The target, a putative secretion activating protein from Leptospirillum ferriphilum: MQYLDAFNALVDDLEGNSGKPSQWGDVFGIQPNNWKKYAKREGISRTIPTRSDAYAYYRTEWWLPYRCEDLPDKLDFAFFQWLVNHGPSAIKDLQLCLGVAPDGILGPETLSAGRRCDPVKSSVCLLNRQRVFYKQDARANAHAPLAGWDDRIRKTCLLLGIPVKDVGLSK

The starting design, a 66-residue minibinder: LTLKEKAVWFPLQFAYFRRRGEAFRKLFEENPNPSEELLRKYRRFLENLPGLKEDYEETKKEMAAQ

A model of the two together, with the target as the first chain:
């Protein structure tokens, strides 16, 4: 998936695209503290990111450093959307689904396994691990109820052409 | 984004929004009684346009000031 398409899908279908703060202050899915740190580093005075700001933010902070462009189509987006939601711990989930050592390091072995994998199978694995995480951590998740997280996984399946039954969801 | 990157990015984003607008038009033609979810998505799509246009106009002013 090209990054432009991944960005548009992330903000328009999964995170939010109103351009206004959510009830938790997030704009385009970007937490206020993360925007503040990024904006300070980049010399941006705006406290509310624009859509073009959000595009640059997700590219610079997530898509490029975590090598999403080096993963095959479908798996690149399945990982990207989990990564921005879960943080760098998503690397271990990817590694477990690729059958490599889950050391949290996006090294040559992980990337080579990514190039050789079945992207649909690996994406299904990753989405199932994401769903298991949401069920186990519902008490600690302050941003959304479990139904909201299942909806995120359902939307990701639709975007990738994966049947929702493959991740244990009904229609 | 730099001004040079924005000069490429804005045409691509407007093309994306045009394609999304056409997709909504087709769905409304195929479904005369659209679901509340479809209507919500369409309203959010429309809400994005003013901010995107403002960002583009500000970018054009900044480019003209070079």
């Amino acid at each position: 998936m090209q990054y432009l398409d991944a960005f548009n899908a992330l903000v328009d279908d999964l995170e939010g695209n109103s351009g206004k703060p959510s009830q938790w202050g997030d704009v385009f899915g970007i937490q206020p503290n993360n925007w503040k740190k990024y904006a300070k580093r980049e010399g941006i005075s705006r406290t509310i990111p624009t859509r073009s700001d959000a595009y640059a933010y997700y590219r610079t902070e997530w898509w490029l450093p975590y090598r999403c462009e080096d993963l095959p189509d479908k798996l690149d987006f399945a990982f990207f959307q989990w990564l921005v939601n879960h943080g760098p711990s998503a690397i271990k989930d990817l590694q477990l689904c690729l059958g490599v050592a889950p050391d949290g390091i996006l090294g040559p072995e992980t990337l080579s396994a990514g190039r050789r994998c079945d992207p649909v199978k690996s994406s299904v694995c990753l989405l199932n691990r994401q769903r298991v995480f949401y069920k186990q951590d519902a008490r600690a998740n302050a941003h959304a109820p479990l139904a909201g997280w299942d909806d995120r996984i359902r939307k990701t399946c639709l975007l990738l052409g994966i049947p929702v039954k493959d991740v244990g969801l009904s229609k | 984004l730099t001004l040079k990157e924005k000069a490429v990015w804005f045409p691509l984003q407007f093309a994306y929004f045009r394609r999304r607008g056409e997709a909504f038009r087709k769905l409304f033609e195929e479904n005369p009684n659209p679901s509340e979810e479809l209507l919500r998505k369409y309203r959010r799509f429309l809400e994005n346009l003013p901010g995107l246009k403002e960002d583009y106009e500000e970018t054009k002013k900044e480019m003209a000031a070079q």

The site has three parts. One helical stretch of the target offers Leu4, Asn8 and the acidic pair Asp12 and Asp13, and a loop follows around Asn17. Further along the chain, Thr50 leads into a helix bearing Arg51, Ser52, Tyr55, Ala56 and Arg59. The binder's first helix spans both helical patches, while its second meets the loop and the area around Thr50.

All structures and binding outcomes here come from computation, and none has been measured. Each round makes substitutions in the template, the best binder so far.

Problem: What do Glu5Asp and Asp55Gln, one in each binder helix, do to the starting design?

Solution: Computed binding goes down sharply. Glu5 forms a salt bridge with the target's Arg59, whereas aspartate, one carbon shorter, finds no lasting partner. Asp55 rests against target Thr50 and hydrogen-bonds to Ser52, but glutamine only grazes Thr50. Either loss could account for the drop.

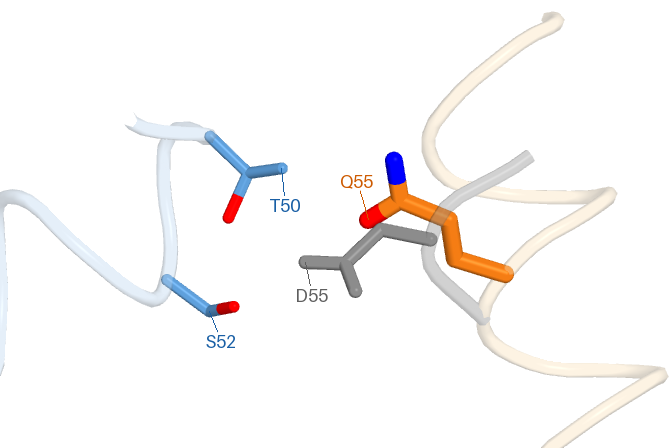
Asp55Gln beside target Thr50 and Ser52, with the old side chain in gray, the new one in orange and target residues in blue. The close-ups each come from a single predicted structure, whose polar contacts are dashed; only those that persist from model to model count as bonds in the text.

Problem: How does the first helix take Tyr16His with Arg20Gly?

Solution: The pair is predicted to be very damaging. In the template, Tyr16 lies against the target's Asn8 and Asp12 and hydrogen-bonds to the latter, while Arg20 touches Asp12 and pairs with Asp13. The variant cannot be placed reliably on the target. Glycine removes a positive charge facing this acidic patch and may also loosen the helix.

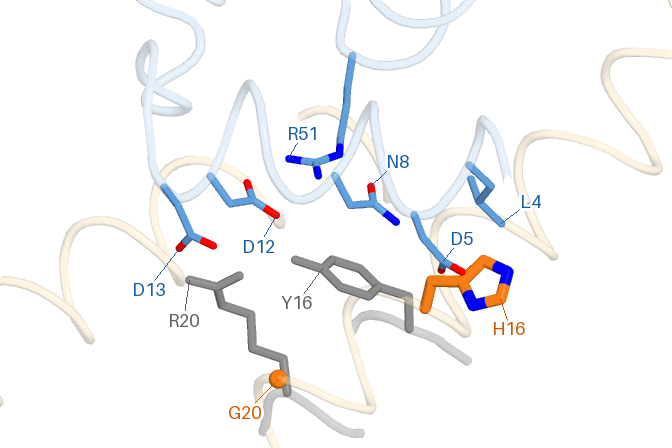
Tyr16His and Arg20Gly, overlaid on the template's pose, near target Asn8, Asp12 and Asp13.

Problem: What about Leu1Phe, at the binder's tip, together with Arg20Gln?

Solution: This variant is predicted to bind more weakly. Phenylalanine keeps leucine's contacts with target Tyr55 and Ala56 and adds Ser52, but neutral glutamine gives up the hold on Asp12 and Asp13. The missing salt bridge is a plausible cause, although contacts along the binder's second helix also shift.

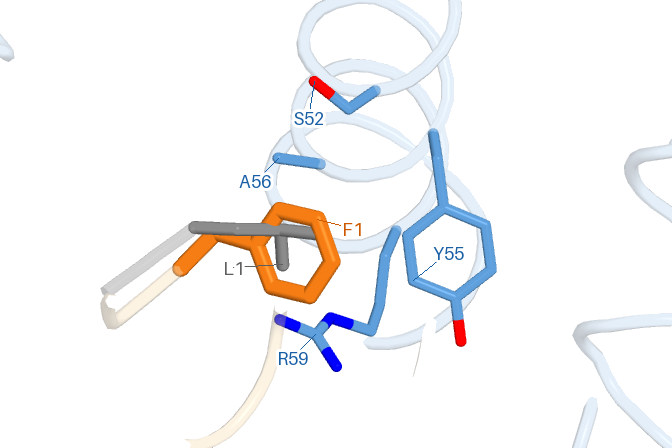
Leu1Phe with target Ser52, Tyr55, Ala56 and Arg59.

Problem: What follows from Trp9Asn in the first helix and Arg44Lys in the second?

Solution: Computed binding falls steeply. Trp9 spreads its rings over the target's Arg51, Ser52 and Tyr55, and Arg44 hydrogen-bonds to target Asn17. No dependable pose emerges for the variant. Small, polar asparagine probably cannot cover the same surface, and lysine offers fewer hydrogen-bonding options than arginine.

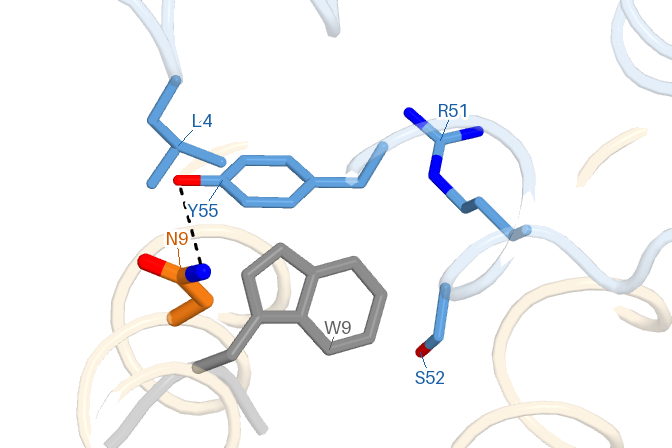
Trp9Asn among target Leu4, Arg51, Ser52 and Tyr55.

Problem: How does Tyr16His fare alongside Leu12Val?

Solution: Together they are predicted to impair binding. Valine still touches target Leu4, as leucine does. Histidine keeps the contact with target Asn8 and the hydrogen bond to Asp12, but loses tyrosine's packing against Asp12. Two smaller side chains may fit less snugly, even though the binder's Gln13 and Leu52 pick up contacts with target Arg51.

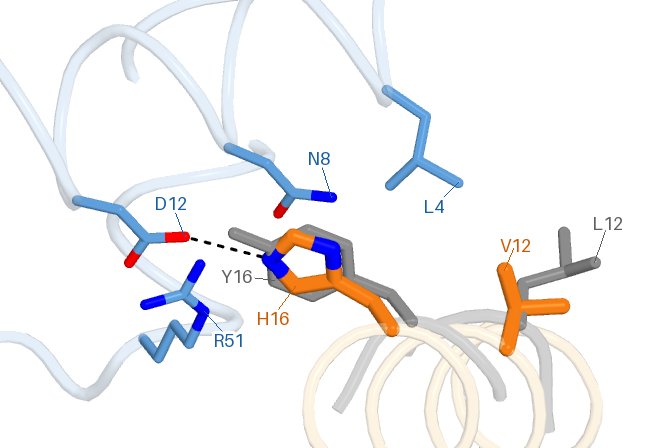
Tyr16His and Leu12Val facing target Leu4, Asn8 and Asp12.

Problem: What if those positions receive Leu12Arg and Tyr16Ile?

Solution: Predicted binding is far weaker. Leu12's contact with target Leu4 and Tyr16's with Asn8 and Asp12 give way to an uncertain arrangement. Isoleucine has no ring and no side-chain hydrogen bond to offer Asp12, which may matter, but its effect cannot be separated from arginine's.

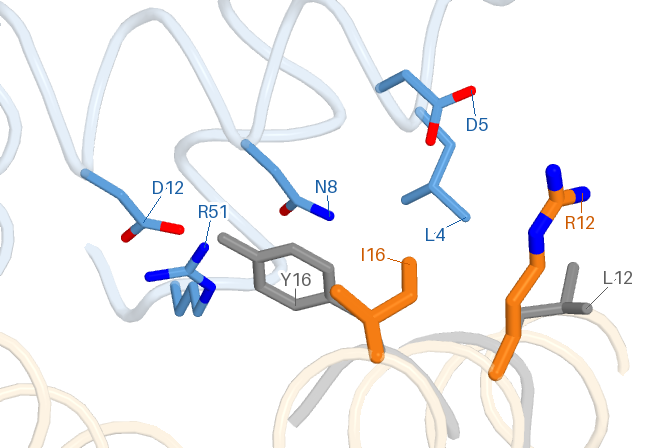
Tyr16Ile and Leu12Arg near target Leu4, Asn8 and Asp12.

Problem: How does the second helix respond to Arg44Lys and Asp55Pro?

Solution: The substitutions are predicted to impair binding severely. The original residues tie this helix to the target at Asn17 and at Thr50 and Ser52, and the variant has no trustworthy placement. Proline cannot reproduce aspartate's hydrogen bond and tends to disrupt helices, making it a reasonable suspect.

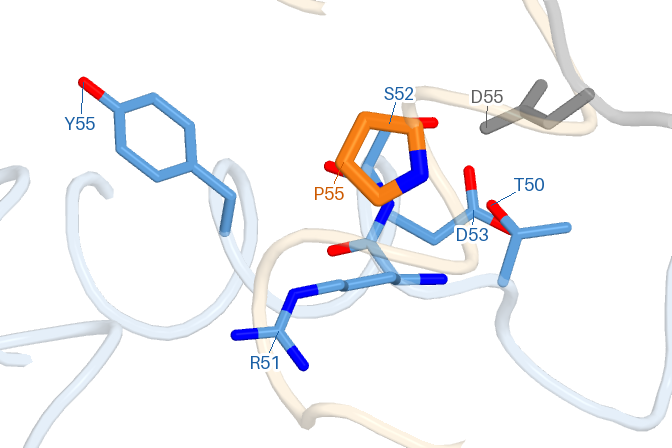
Asp55Pro, superimposed on the template's pose, with target Thr50, Arg51 and Ser52.

Problem: What happens with two hydrophobic replacements, Trp9Met and Arg44Leu?

Solution: Computed binding goes down a long way, and the variant's position on the target is unresolved. Flexible methionine may be a poor stand-in for a flat ring against target Arg51, Ser52 and Tyr55. Leucine's side chain, meanwhile, cannot make arginine's hydrogen bond to target Asn17.

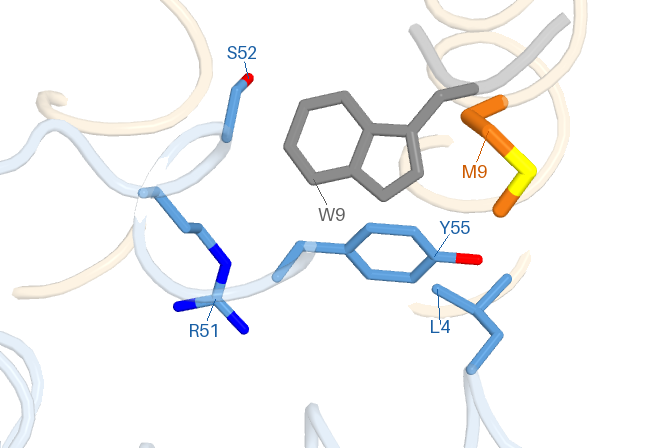
Trp9Met beside target Leu4, Arg51, Ser52 and Tyr55.

Problem: Where do Trp9Phe and Leu12Lys take the design?

Solution: It is predicted to bind more tightly, and this variant becomes the template. Phe9 retains tryptophan's contacts with target Arg51, Ser52 and Tyr55 and adds Leu4, suggesting that a single aromatic ring is enough here. Lys12 still leans on target Leu4, presumably through its hydrocarbon stem.

Elsewhere, binder Arg44 gains packing and a backbone hydrogen bond at target Gly16, and binder Glu47 bonds to target Ser18. Binder Arg20 stops touching target Asp12, and binder Asn48 leaves target Asn17. Neither substitution can claim the gain alone.

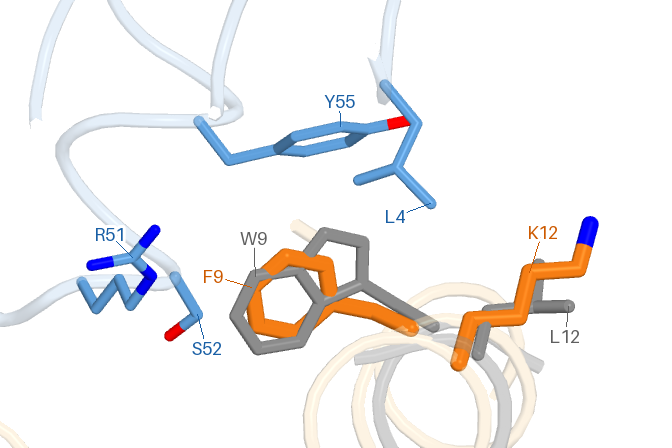
Trp9Phe and Leu12Lys with target Leu4, Arg51, Ser52 and Tyr55.

Problem: On this template, what is the effect of Leu1Gln and Asp55Glu?

Solution: Computed binding goes down. Glu55 preserves aspartate's hydrogen bonds to target Thr50 and Ser52 and also engages Arg51. Gln1, however, keeps target Tyr55 but loses Ala56, and the salt bridge from binder Glu5 to target Arg59 disappears. The cost therefore seems to lie at the binder's tip.

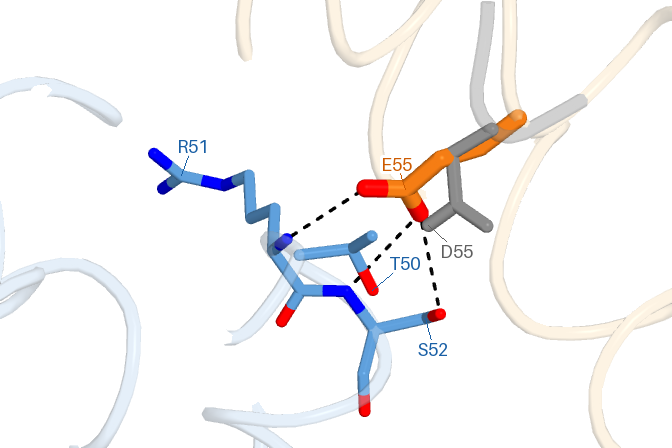
Asp55Glu next to target Thr50, Arg51 and Ser52.

Problem: And if Asp55Glu is paired with Gln13Met?

Solution: That combination is predicted to be highly damaging. Gln13, in the first helix, hydrogen-bonds to target Asn8, a role for which methionine is poorly suited. Losing this bond is a possible explanation, but without a credible pose it is unclear what either new side chain does.

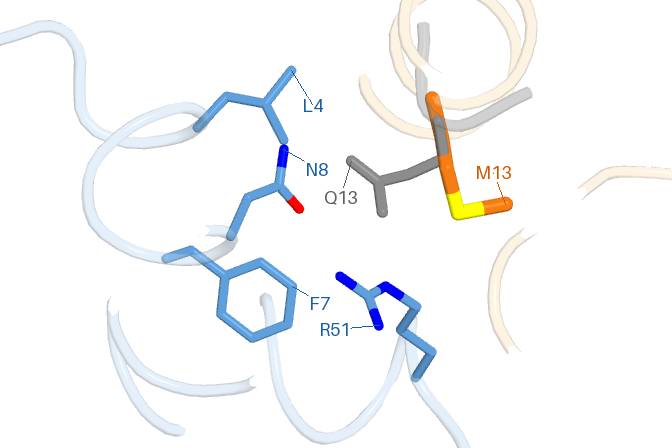
Gln13Met, laid over the template's pose, near target Leu4, Phe7, Asn8 and Arg51.

Problem: What comes of Phe10Arg with Asp55Thr?

Solution: The variant is predicted to bind much more weakly. Phe10, in the first helix, only brushes target Ser52, while Asp55 hydrogen-bonds to both Thr50 and Ser52. The new contacts cannot be established. Threonine may lack the reach and charge for those bonds, and arginine might sit uneasily near the target's positive Arg51.

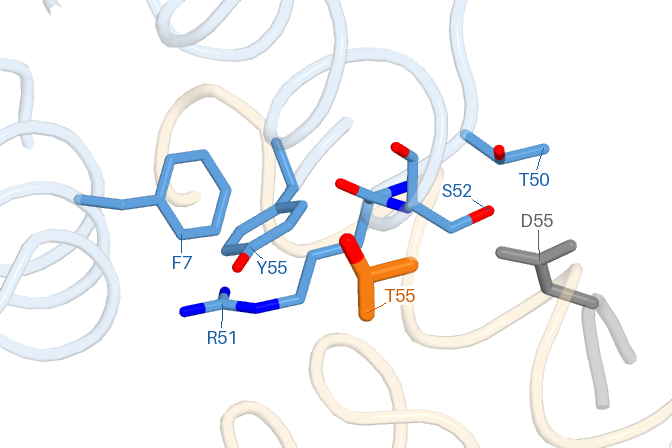
Asp55Thr, overlaid on the template's pose, beside target Thr50, Arg51 and Ser52.

Problem: How do Gln13Glu and Tyr16Leu, a helical turn apart, play out?

Solution: Computed binding drops heavily, leaving no convincing bound arrangement. Both original residues engage target Asn8, and Tyr16 also bonds to target Asp12. Leucine cannot supply that hydrogen bond, and glutamate brings a negative charge toward an already acidic surface, so both may contribute.

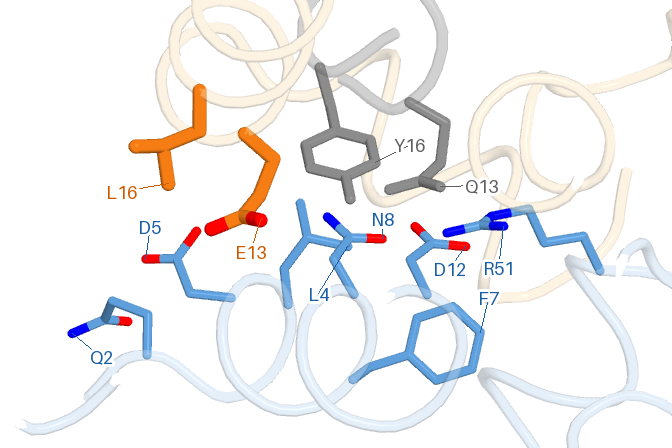
Gln13Glu and Tyr16Leu, placed on the template's pose, with target Leu4, Asn8 and Asp12.

Problem: What do Pro50Lys and Asp55Glu do in the second helix?

Solution: They are predicted to improve binding, and both join the template. Glu55 keeps aspartate's contacts with target Thr50 and Ser52 and adds a hydrogen bond to the backbone of Arg51, although the binder's Asn48 and Leu52 lose touch with that arginine.

Neither proline nor lysine at binder position 50 makes a persistent contact, so any benefit there is probably indirect, perhaps a more regular helix. Because Asp55Glu also appears in two losing rounds, its extra bond is no guarantee of a gain.

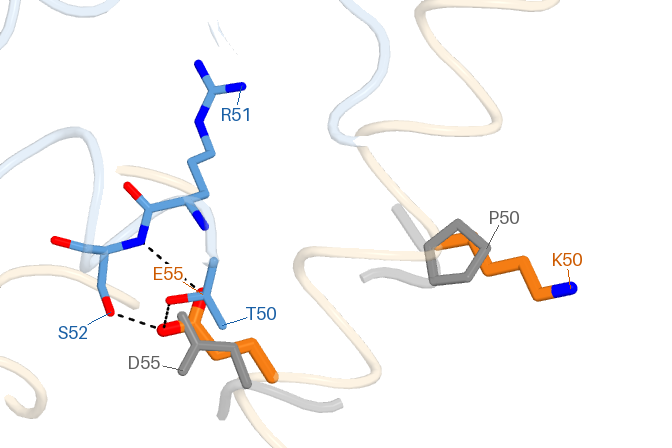
Asp55Glu and Pro50Lys with target Thr50, Arg51 and Ser52.

Problem: What is the result of Leu1Gln combined with Asn48Leu?

Solution: The pair is predicted to be damaging. Leu48 stays against the target's loop at Ser18 but lacks asparagine's hydrogen bond to the Gly19 backbone. Gln1 holds only target Tyr55, where leucine also reaches Ser52 and Ala56. Binder Glu5 again loses target Arg59, hinting that Leu1 helps position this salt bridge.

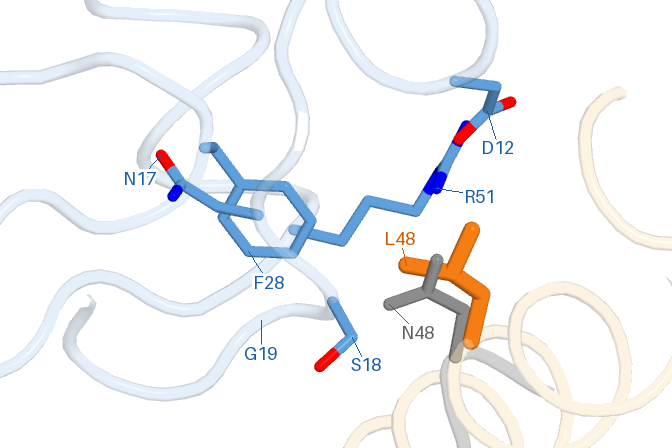
Asn48Leu beside target Asn17, Ser18 and Gly19.

Problem: How does the template handle Phe17Leu and Glu55Met?

Solution: Computed binding goes down substantially. Phe17, in the first helix, lies against target Arg51, and Glu55 hydrogen-bonds along target Thr50 to Ser52. The variant's docking is too uncertain to read, but losing both an aromatic face and a carboxylate probably undermines this patch.

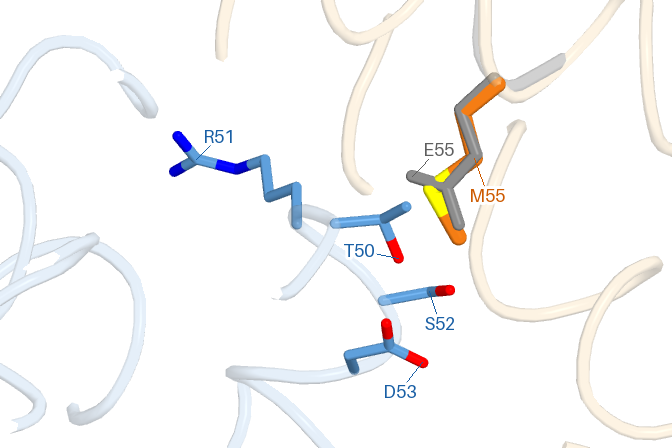
Glu55Met, superimposed on the template's pose, near target Thr50, Arg51, Ser52 and Asp53.

The best design overall carries Trp9Phe, Leu12Lys, Pro50Lys and Asp55Glu. It is predicted to bind much more tightly than the starting design, and its interface is modelled with confidence.

Its sequence: LTLKEKAVFFPKQFAYFRRRGEAFRKLFEENPNPSEELLRKYRRFLENLKGLKEEYEETKKEMAAQ

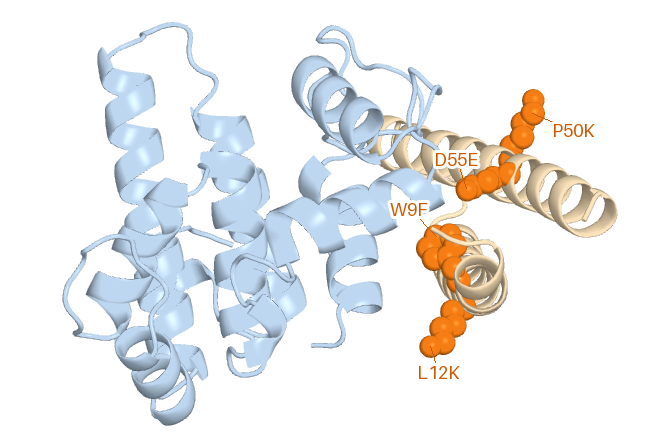
The final complex, with the target in pale blue, the binder in pale orange and the side chains changed from the start as orange spheres.

So what does this target want? Since the substitutions come in pairs, single-position preferences are inferences. The predictions favor an aromatic ring at binder position 9, with phenylalanine spanning target Leu4, Arg51, Ser52 and Tyr55, and they favor keeping binder Phe17 against that arginine. At the binder's tip, they prefer leucine at position 1 and a glutamate at position 5 to reach target Arg59. Binder position 12 can meet target Leu4 with either leucine or lysine.

Around this core, the predictions favor matched polar groups: binder Gln13 for target Asn8, Tyr16 for target Asp12, and positive Arg20 for target Asp13. On the binder's second helix, Arg44, Glu47 and Asn48 supply hydrogen bonds to the target's loop, while a carboxylate at position 55 engages target Thr50 to Ser52.

The changes to avoid, by the same predictions, are removing the interface's aromatic rings, shortening or neutralizing its salt-bridge partners, replacing hydrogen-bonding side chains with hydrophobic ones, and introducing glycine or proline at helical contact positions.